Researcher: The binder covers a largely nonpolar patch near the C-terminus of a Synechococcus sulfotransferase family protein, made of one helix and the loop before it.

The target sequence is MVSFEAFTAEITRGKHDHLLPEHTFVQCLPKMGSTALSASLNNAIHEFEMDSAPQLAAQRNQPGFTSARWQWLHHRRLTLKGKTDVCTSLFLLTADLPTTELEARGFRRLFLNRSLRPWLQSIANWSFQHRQNPLRDTWQRSYQQFVSTSDPSLADTMPPSLTTLKEMVRFWIPIWLTYQHWIATAHLATAPSSNQHQTVLIIDHHSIPKVANKSQFSSQFKREFDRLIPAMPTLSGNPAKDNAFHQAVRAKLLNDKSTL

The starting design, an 83-residue minibinder, is DDIDFFILYAFYSLKFVLSVYKKNPNLSEEEREGSREVLQDAYKTLKKAKKKGIDTEKAKEVRKLLKKLAKLLGFEDEFPPID

The predicted pose of the binder on its target:
């Protein structure tokens, strides 16, 4: 995991004209700092054609999906003309793509990441405030599919409706766990075109400048969230700790349907 | 403060340390220090559980696993028995 400062310095040093590599995209979940990141970059676009990803993801089991996914990613590259692609829906189609295959096709993937509890508070509050719109049927199915493709048992814990705070929390935790799985999997890929190990570049949410970043939660929401979700460890960068935390959260969801 | 969750977290982190050790007992300095940190956190969790009078079967498992790993890694004097 690298800091935003280290990432920003690397971009500046590696780009003589202050541009990111032409085919860079940022893979993240909603509420992991994509808005703040895109505002801090000189040549980024935020949420370009974000609805296209769940629409294509719904066809994952159709003939030609693999080719259509690459064509979709190539279309974004051509259309953005070297702008950094910062979009909170890309993960639905790109999370399971091997880093070596992305690099062979001229793509560079960066991850945003965020510790579970602060992320969960942010995305649950957003979902709670926008219950009618933010989780359209297609988007909800795409998130469920994202989990079920990787971990069907975990997907079975996801609620069928999102009307209460508890239901929203239980819907989003599996998505976060699945996202962590794919970050860890991406670390296993080594680029064959170099004799060096390639590391996945991960930007920690806490390292992103607070341009317009504000945590505006009502007192009522904070009390309800704190009652429902106890204090938790943050992401540490220690593989033993982080992996154990993911397993403990997963185990609690599978075995304790009344809490978490 | 959910002590049962932290006991479960300690259990999985100690199991991960054990799996790393079994794959290659010759830990790098970074791996060795990371393992020490895991043991320290598990130990703190067990002390907190004892102070609260919590001695579940999982807490007993964590205690046994911590003792085993402390011996295997040569940290035994850093983790005296909790009672």
């Amino acid at each position: 995991m690298v800091s935003f400062e280290a990432f920003t310095a690397e971009i500046t040093r590696g780009k003589h004209d202050h541009l990111l590599p032409e085919h860079t995209f940022v893979q993240c979940l909603p509420k992991m700092g994509s808005t703040a990141l895109s505002a801090s970059l000189n040549n980024a676009i935020h949420e370009f054609e974000m609805d296209s990803a769940p629409q294509l993801a719904a066809q994952r089991n159709q003939p030609g999906f693999t080719s259509a996914r690459w064509q979709w990613l190539h279309h974004r590259r051509l259309t953005l003309k070297g702008k950094t692609d910062v979009c909170t829906s890309l993960f639905l189609l790109t999370a399971d793509l091997p880093t070596t295959e992305l690099e062979a096709r001229g793509f560079r993937r960066l991850f945003l990441n965020r510790s579970l509890r602060p992320w969960l508070q942010s995305i649950a509050n957003w979902s709670f405030q926008h219950r009618q719109n933010p989780l359209r049927d297609t988007w909800q199915r795409s998130y469920q599919q994202f989990v079920s493709t990787s971990d069907p048992s975990l997907a079975d814990t996801m609620p069928p409706s999102l009307t209460t705070l508890k239901e929203m929390v239980r819907f989003w935790i599996p998505i976060w766990l699945t996202y962590q799985h794919w970050i860890a999997t991406a670390h296993l890929a080594t680029a064959p075109s170099s004799n060096q190990h390639q590391t996945v570049l991960i930007i920690d949410h806490h390292s992103i400048p607070k341009v317009a970043n504000k945590s505006q939660f009502s007192s009522q929401f904070k009390r309800e969230f704190d009652r429902l979700i106890p204090a938790m460890p943050t992401l540490s960068g220690n593989p033993a700790k982080d992996n154990a935390f993911h397993q403990a959260v997963r185990a609690k969801l599978l075995n304790d349907k009344s809490t978490l | 403060d959910d002590i049962d969750f932290f006991i479960l977290y300690a259990f999985y982190s100690l199991k991960f340390v054990l799996s790393v050790y079994k794959k290659n007992p010759n830990l790098s300095e970074e791996e060795r220090e990371g393992s020490r940190e895991v043991l320290q956190d598990a130990y703190k969790t067990l002390k907190k559980a004892k102070k609260k009078g919590i001695d579940t079967e999982k807490a007993k498992e964590v205690r046994k696993l911590l003792k085993k790993l402390a011996k295997l890694l040569g940290f035994e004097d850093e983790f005296p028995p909790i009672d």

How do they meet?

Modeller: All structures and effects on binding here are computed predictions, not laboratory measurements. The binder's first helix lays mostly aromatic side chains along the target from Pro233 to Ala251. On the flanks, binder Asp2 forms a salt bridge with target Lys252, and binder Glu37 and Asp41 do so with Lys241.

Researcher: Take binder mutations Phe5→Tyr, Leu8→Val, Tyr9→Pro and Phe16→Trp. On the target, Phe5 touches Phe245, Ala248 and Val249; Leu8 touches Ala248; Tyr9 touches Pro233, Lys241, Ala244 and Phe245; and Phe16 touches Pro239 and Ala240. Is predicted binding weaker?

Modeller: Yes, much weaker, and the binder cannot be placed reliably. Proline lacks the backbone NH a helix needs, making it a suspect, though the mutations cannot be separated.

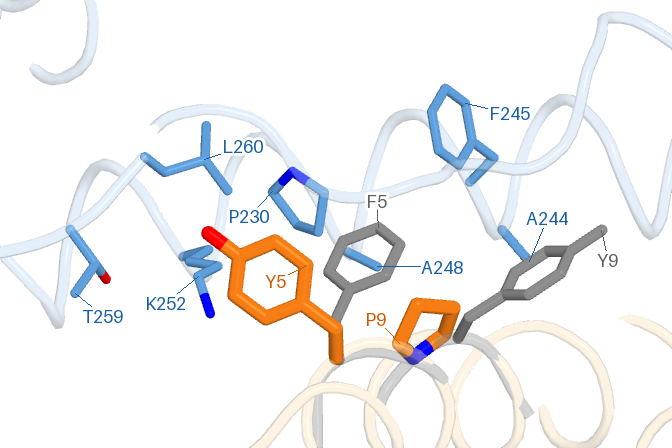
Phe5→Tyr and Tyr9→Pro overlaid on the earlier pose near target Phe245 and Ala248, with old side chains gray, new ones orange and target residues blue. Each close-up shows one of several predicted models, with close polar atoms joined by dashes; the text goes by what most predictions agree on, which may be fewer bonds.

Researcher: Consider Leu8→Phe, Ser13→His, Glu37→Gln and Asp41→Glu. Leu8 meets target Ala248, Ser13 grazes Ala240 and Ala244, and both acids pair with Lys241. Is this variant predicted to improve on the start?

Modeller: No, it is a step backward, with an uncertain pose. Histidine may crowd the target alanines, and glutamine removes a charge facing Lys241.

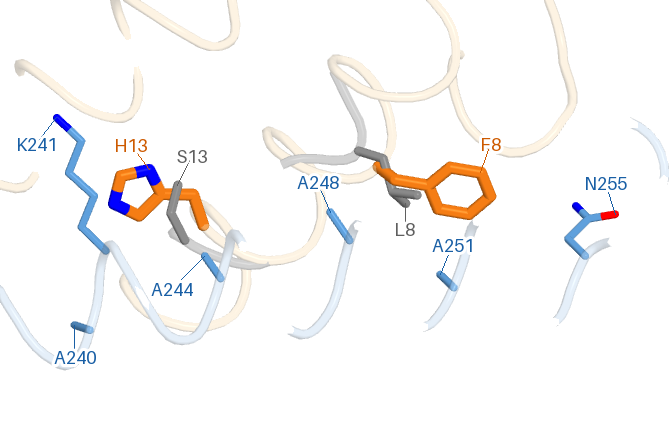
Leu8→Phe and Ser13→His beside target Ala240, Ala244 and Ala248.

Researcher: Claim: Ser13→Ala alone, at that light contact with target Ala240 and Ala244, improves predicted binding. Agree or disagree?

Modeller: Agree, by a large margin, and this becomes the working design. Ala13 only brushes the same residues, so contacts don't explain the gain. Alanine favors helices more than serine does, and may spare the cost of burying a hydroxyl against nonpolar neighbors.

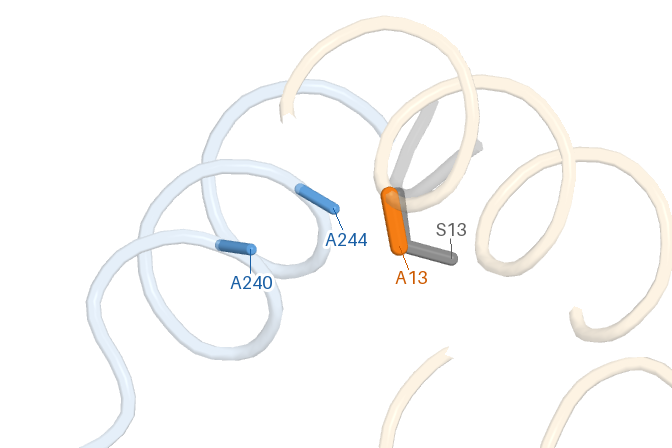
Ser13→Ala opposite target Ala240 and Ala244.

Researcher: Now Asp2→His, Leu8→Met, Tyr12→Glu and Asp41→Ser. The acids pair with target Lys252 and Lys241, Leu8 meets Ala248, and Tyr12 covers Ala244, Gln247 and Ala248. Do these weaken modelled binding?

Modeller: Yes, greatly, and no dependable pose emerges. Removing lysine partners while putting a charge over the alanines could both be costly.

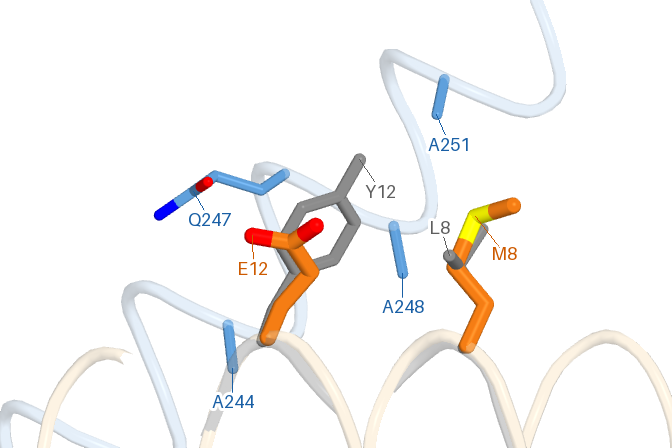
Tyr12→Glu and Leu8→Met overlaid on the earlier pose near target Ala244, Gln247 and Ala248.

Researcher: Phe6 rests on target Pro233, while Glu61 has no lasting target contact. Are Phe6→Glu and Glu61→Gln a predicted improvement?

Modeller: No, a large step backward. Neither new residue holds a contact with the target. Aromatic rings stack well on proline, so losing that pairing is the likelier cause, although it isn't isolated.

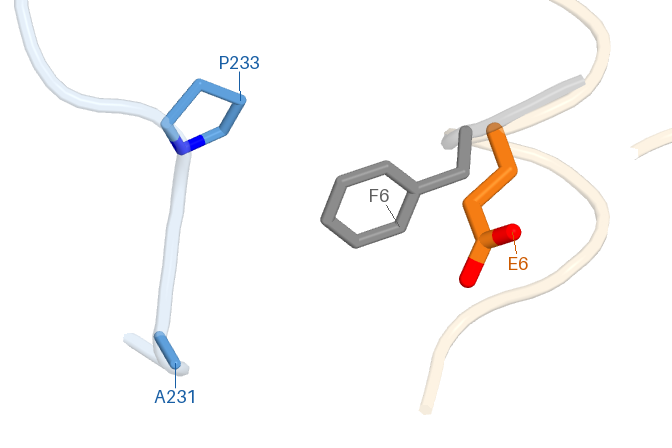
Phe6→Glu near target Ala231 and Pro233.

Researcher: Phe5→Leu, Leu8→Asn, Tyr12→Asn and Ala13→Leu replace residues lining the target helix from Ala240 to Val249. Claim: this variant is predicted to bind better. Agree?

Modeller: Disagree; it fares far worse, with no trustworthy placement. Asparagine is polar and a poor helix former, and leucine may be too large at position 13.

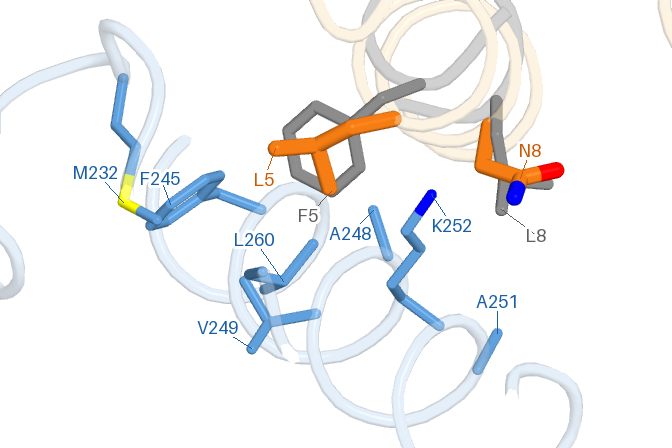
Phe5→Leu and Leu8→Asn near target Phe245, Ala248 and Val249.

Researcher: What about Tyr9→Ile with Gly34→Asp? Tyr9 touches target Pro233, Lys241, Ala244 and Phe245, and Gly34 makes a backbone hydrogen bond with Asn238. Is binding expected to weaken?

Modeller: No, it is predicted to strengthen, and both mutations join the working design. Ile9 keeps those contacts except Lys241. Asp34 retains the hydrogen bond and also nestles against Asn238, while the Asp2 salt bridge disappears. Isoleucine may fit the nonpolar spot better, or aspartate may add useful contact; either could be responsible.

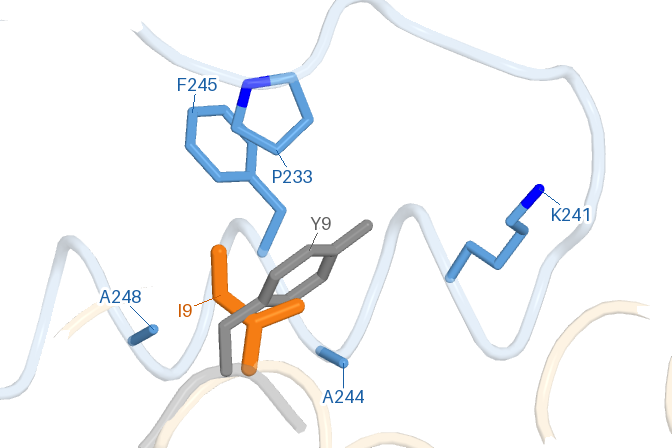
Tyr9→Ile among target Pro233, Ala244 and Phe245.

Researcher: Take Leu8→Met, Tyr12→Phe, Ala13→Glu and Asp34→Asn. The first three sit along target Ala240 to Ala248, and Asp34 meets Asn238. Do the predictions show an improvement?

Modeller: No, a severe setback, leaving the pose unresolved. The least conservative mutation is Ala13→Glu, which plausibly forces bulk and charge into a tight nonpolar space.

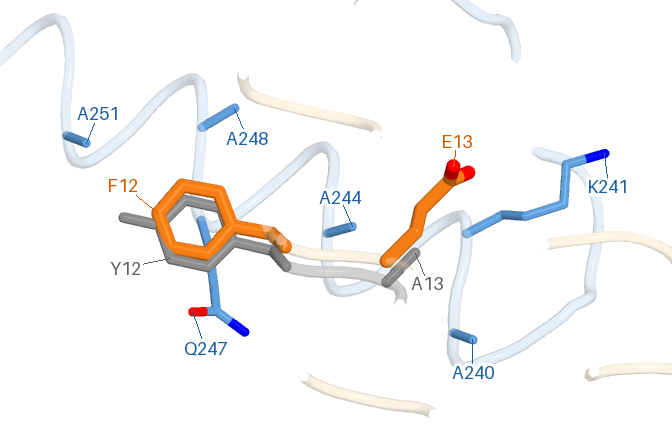
Tyr12→Phe and Ala13→Glu facing target Ala240, Ala244 and Gln247.

Researcher: Consider Asp2→Met, Phe5→Gln, Phe6→Val and Tyr12→Ser. Asp2 skims target Pro230; Phe5 touches Phe245, Ala248, Val249 and now Lys252; Phe6 meets Pro233; and Tyr12 spans Ala244 to Ala248. Claim: modelled binding improves. Agree?

Modeller: Disagree; it is much worse, and the binding position is uncertain. Stripping these rings together probably removes too much nonpolar contact.

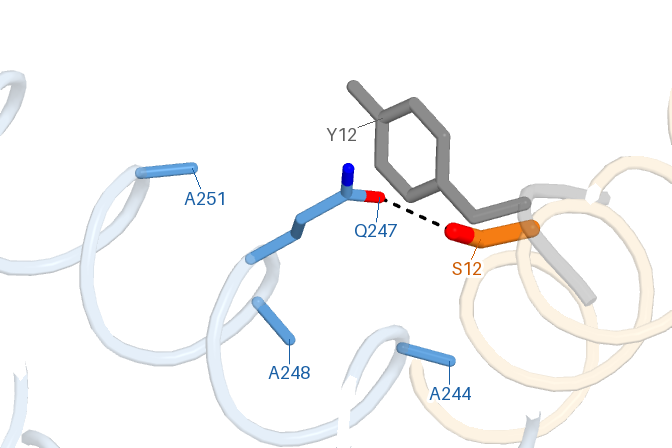
Tyr12→Ser near target Ala244, Gln247 and Ala248.

Researcher: Do Phe5→Leu and Tyr12→Phe, replacing those same rings against the target helix, make a weaker predicted binder?

Modeller: Yes, weaker. Phe12 keeps the tyrosine's contacts, but Leu5 reaches only target Ala248 and Lys252, losing Phe245 and Val249. Binder Phe16 also loses Pro239 and Asn243, although the Asp2 salt bridge returns. Leucine's shorter reach is a plausible cause, but the missing hydroxyl may matter too.

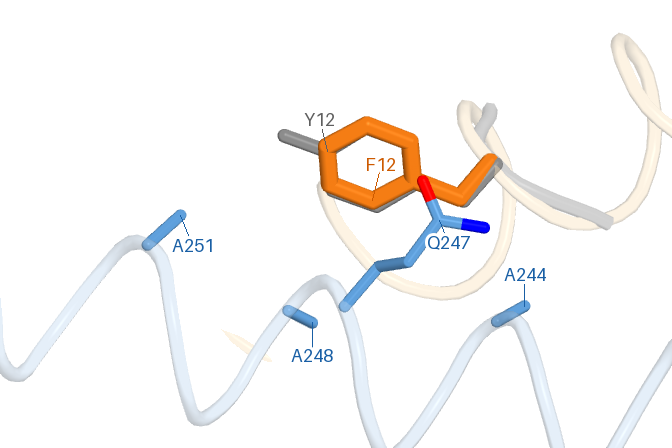
Tyr12→Phe over target Ala244, Gln247 and Ala248.

Researcher: Next are Phe6→Leu, Ile9→Met, Phe16→Val and Asp41→His. Phe6 meets target Pro233; Ile9 meets Pro233, Ala244 and Phe245; Phe16 meets Pro239, Ala240 and Asn243; and Asp41 pairs with Lys241. Is this a computed improvement?

Modeller: No, it falls far behind, without a reliable pose. Losing the rings on both prolines, along with an acid at Lys241, may loosen several parts of the interface at once.

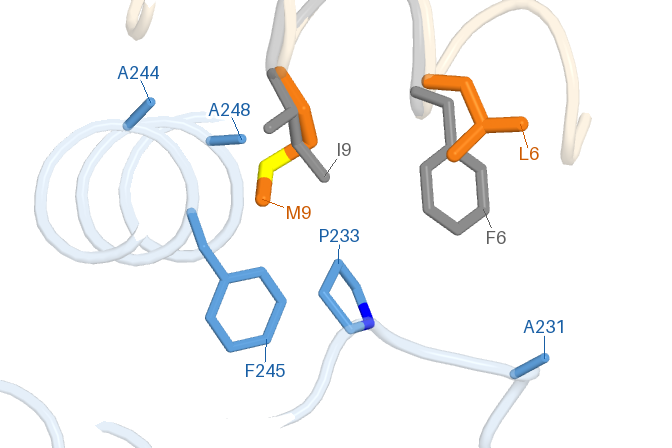
Ile9→Met and Phe6→Leu overlaid on the earlier pose near target Pro233 and Phe245.

Researcher: Take Phe6→Tyr, Phe16→Tyr, Lys23→Arg and Glu29→Lys. The rings lie on target Pro233 and Pro239, while the other residues make no persistent target contact. Claim: predicted binding is better. Agree?

Modeller: Agree, and all of them enter the working design. The tyrosines keep the phenylalanines' contacts, Arg23 and Lys29 stay off the target, and Asp2 regains its salt bridge with Lys252. Tyrosine may preserve proline stacking while offering water a polar edge, but the contacts don't show which mutation helps.

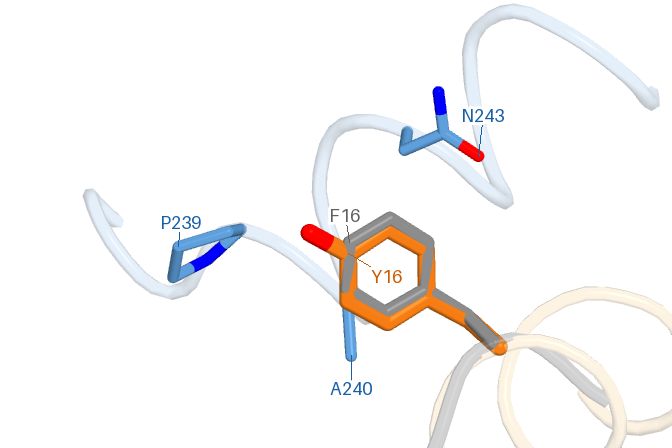
Phe16→Tyr beside target Pro239, Ala240 and Asn243.

Researcher: Now Tyr6→Glu, Leu8→Phe, Ala13→Ser and Tyr21→Phe. Tyr6 meets target Pro233, Leu8 meets Ala248, Ala13 grazes Ala240 and Ala244, and Tyr21 has no stable target contact. Does predicted binding weaken?

Modeller: Yes, sharply, and the binder shifts. Phe8 touches target Gln247, Ala248 and Ala251, Ser13 touches Ala240, and Arg23 reaches Leu188. But Glu6 lets go of Pro233, Phe5 loses Phe245 and Val249, and the Asp2 salt bridge breaks. Both Glu6 and Ser13 echo earlier, poorer designs, so either may contribute.

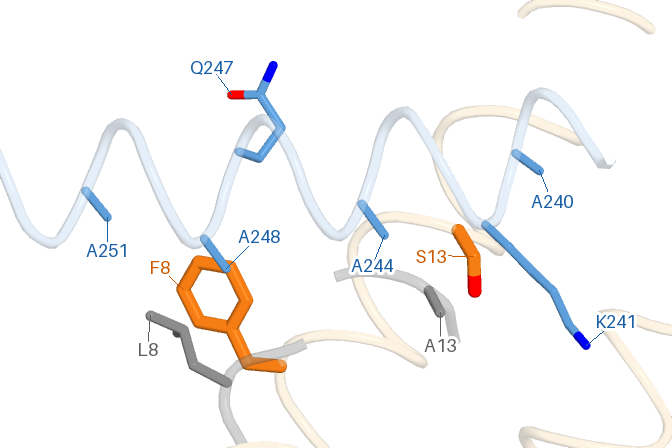
Leu8→Phe and Ala13→Ser near target Ala240, Gln247, Ala248 and Ala251.

Researcher: Consider Phe5→Leu, Tyr12→Leu, Tyr16→Phe and Asp34→Glu. The rings line the target helix from Pro239 to Lys252, and Asp34 meets Asn238. Is this predicted to improve on the working design?

Modeller: No, it is a step backward. Leu5 again misses target Phe245 and Val249, and Phe16 retains only Ala240. Leu12 keeps its predecessor's contacts, Glu34 adds Pro239, and binder Val38 takes over from Glu37 in leaning on Lys241. The additions apparently fail to offset the lost aromatic contacts.

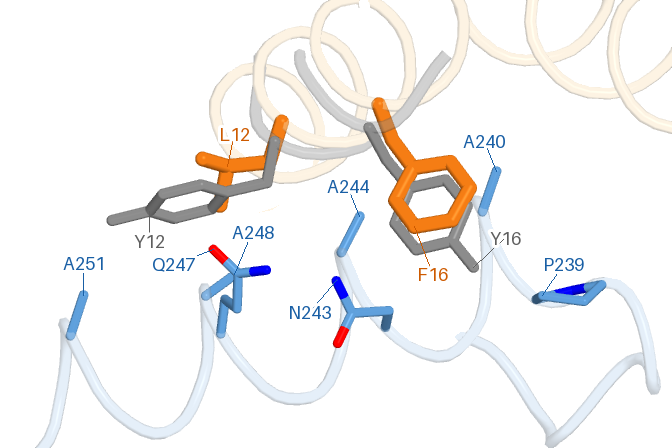
Tyr12→Leu and Tyr16→Phe along the target helix from Pro239 to Ala251.

Researcher: Which design is best overall?

Modeller: The one carrying Phe6→Tyr, Tyr9→Ile, Ser13→Ala, Phe16→Tyr, Lys23→Arg, Glu29→Lys and Gly34→Asp. It is predicted to bind far better than the start, with a confidently modelled interface.

Its sequence is DDIDFYILIAFYALKYVLSVYKRNPNLSKEEREDSREVLQDAYKTLKKAKKKGIDTEKAKEVRKLLKKLAKLLGFEDEFPPID

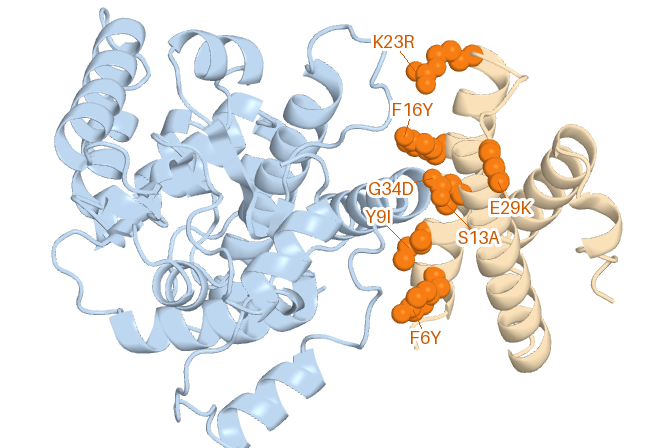
The final complex, with the target pale blue, the binder pale orange and side chains that differ from the start as orange spheres.

Researcher: What does this target want from a binder?

Modeller: The predictions favor a helix with a nonpolar face: Phe5 reaching target Phe245 and Val249, aromatic rings at 6 and 16 on Pro233 and Pro239, and Leu8, Ile9 and Tyr12 around Ala244 and Ala248. Small, nonpolar alanine at 13 is the only choice supported by a lone mutation. On the binder's second helix, the favored design has Asp34 at target Asn238 and acids at 37 and 41 facing Lys241. The Asp2 salt bridge seems secondary, since it comes and goes without tracking the outcome.

With the caution that most mutations came in groups, the predictions argue against proline within the first helix, charged or small polar residues replacing the rings, leucine at 5, and bulk or polarity at 13.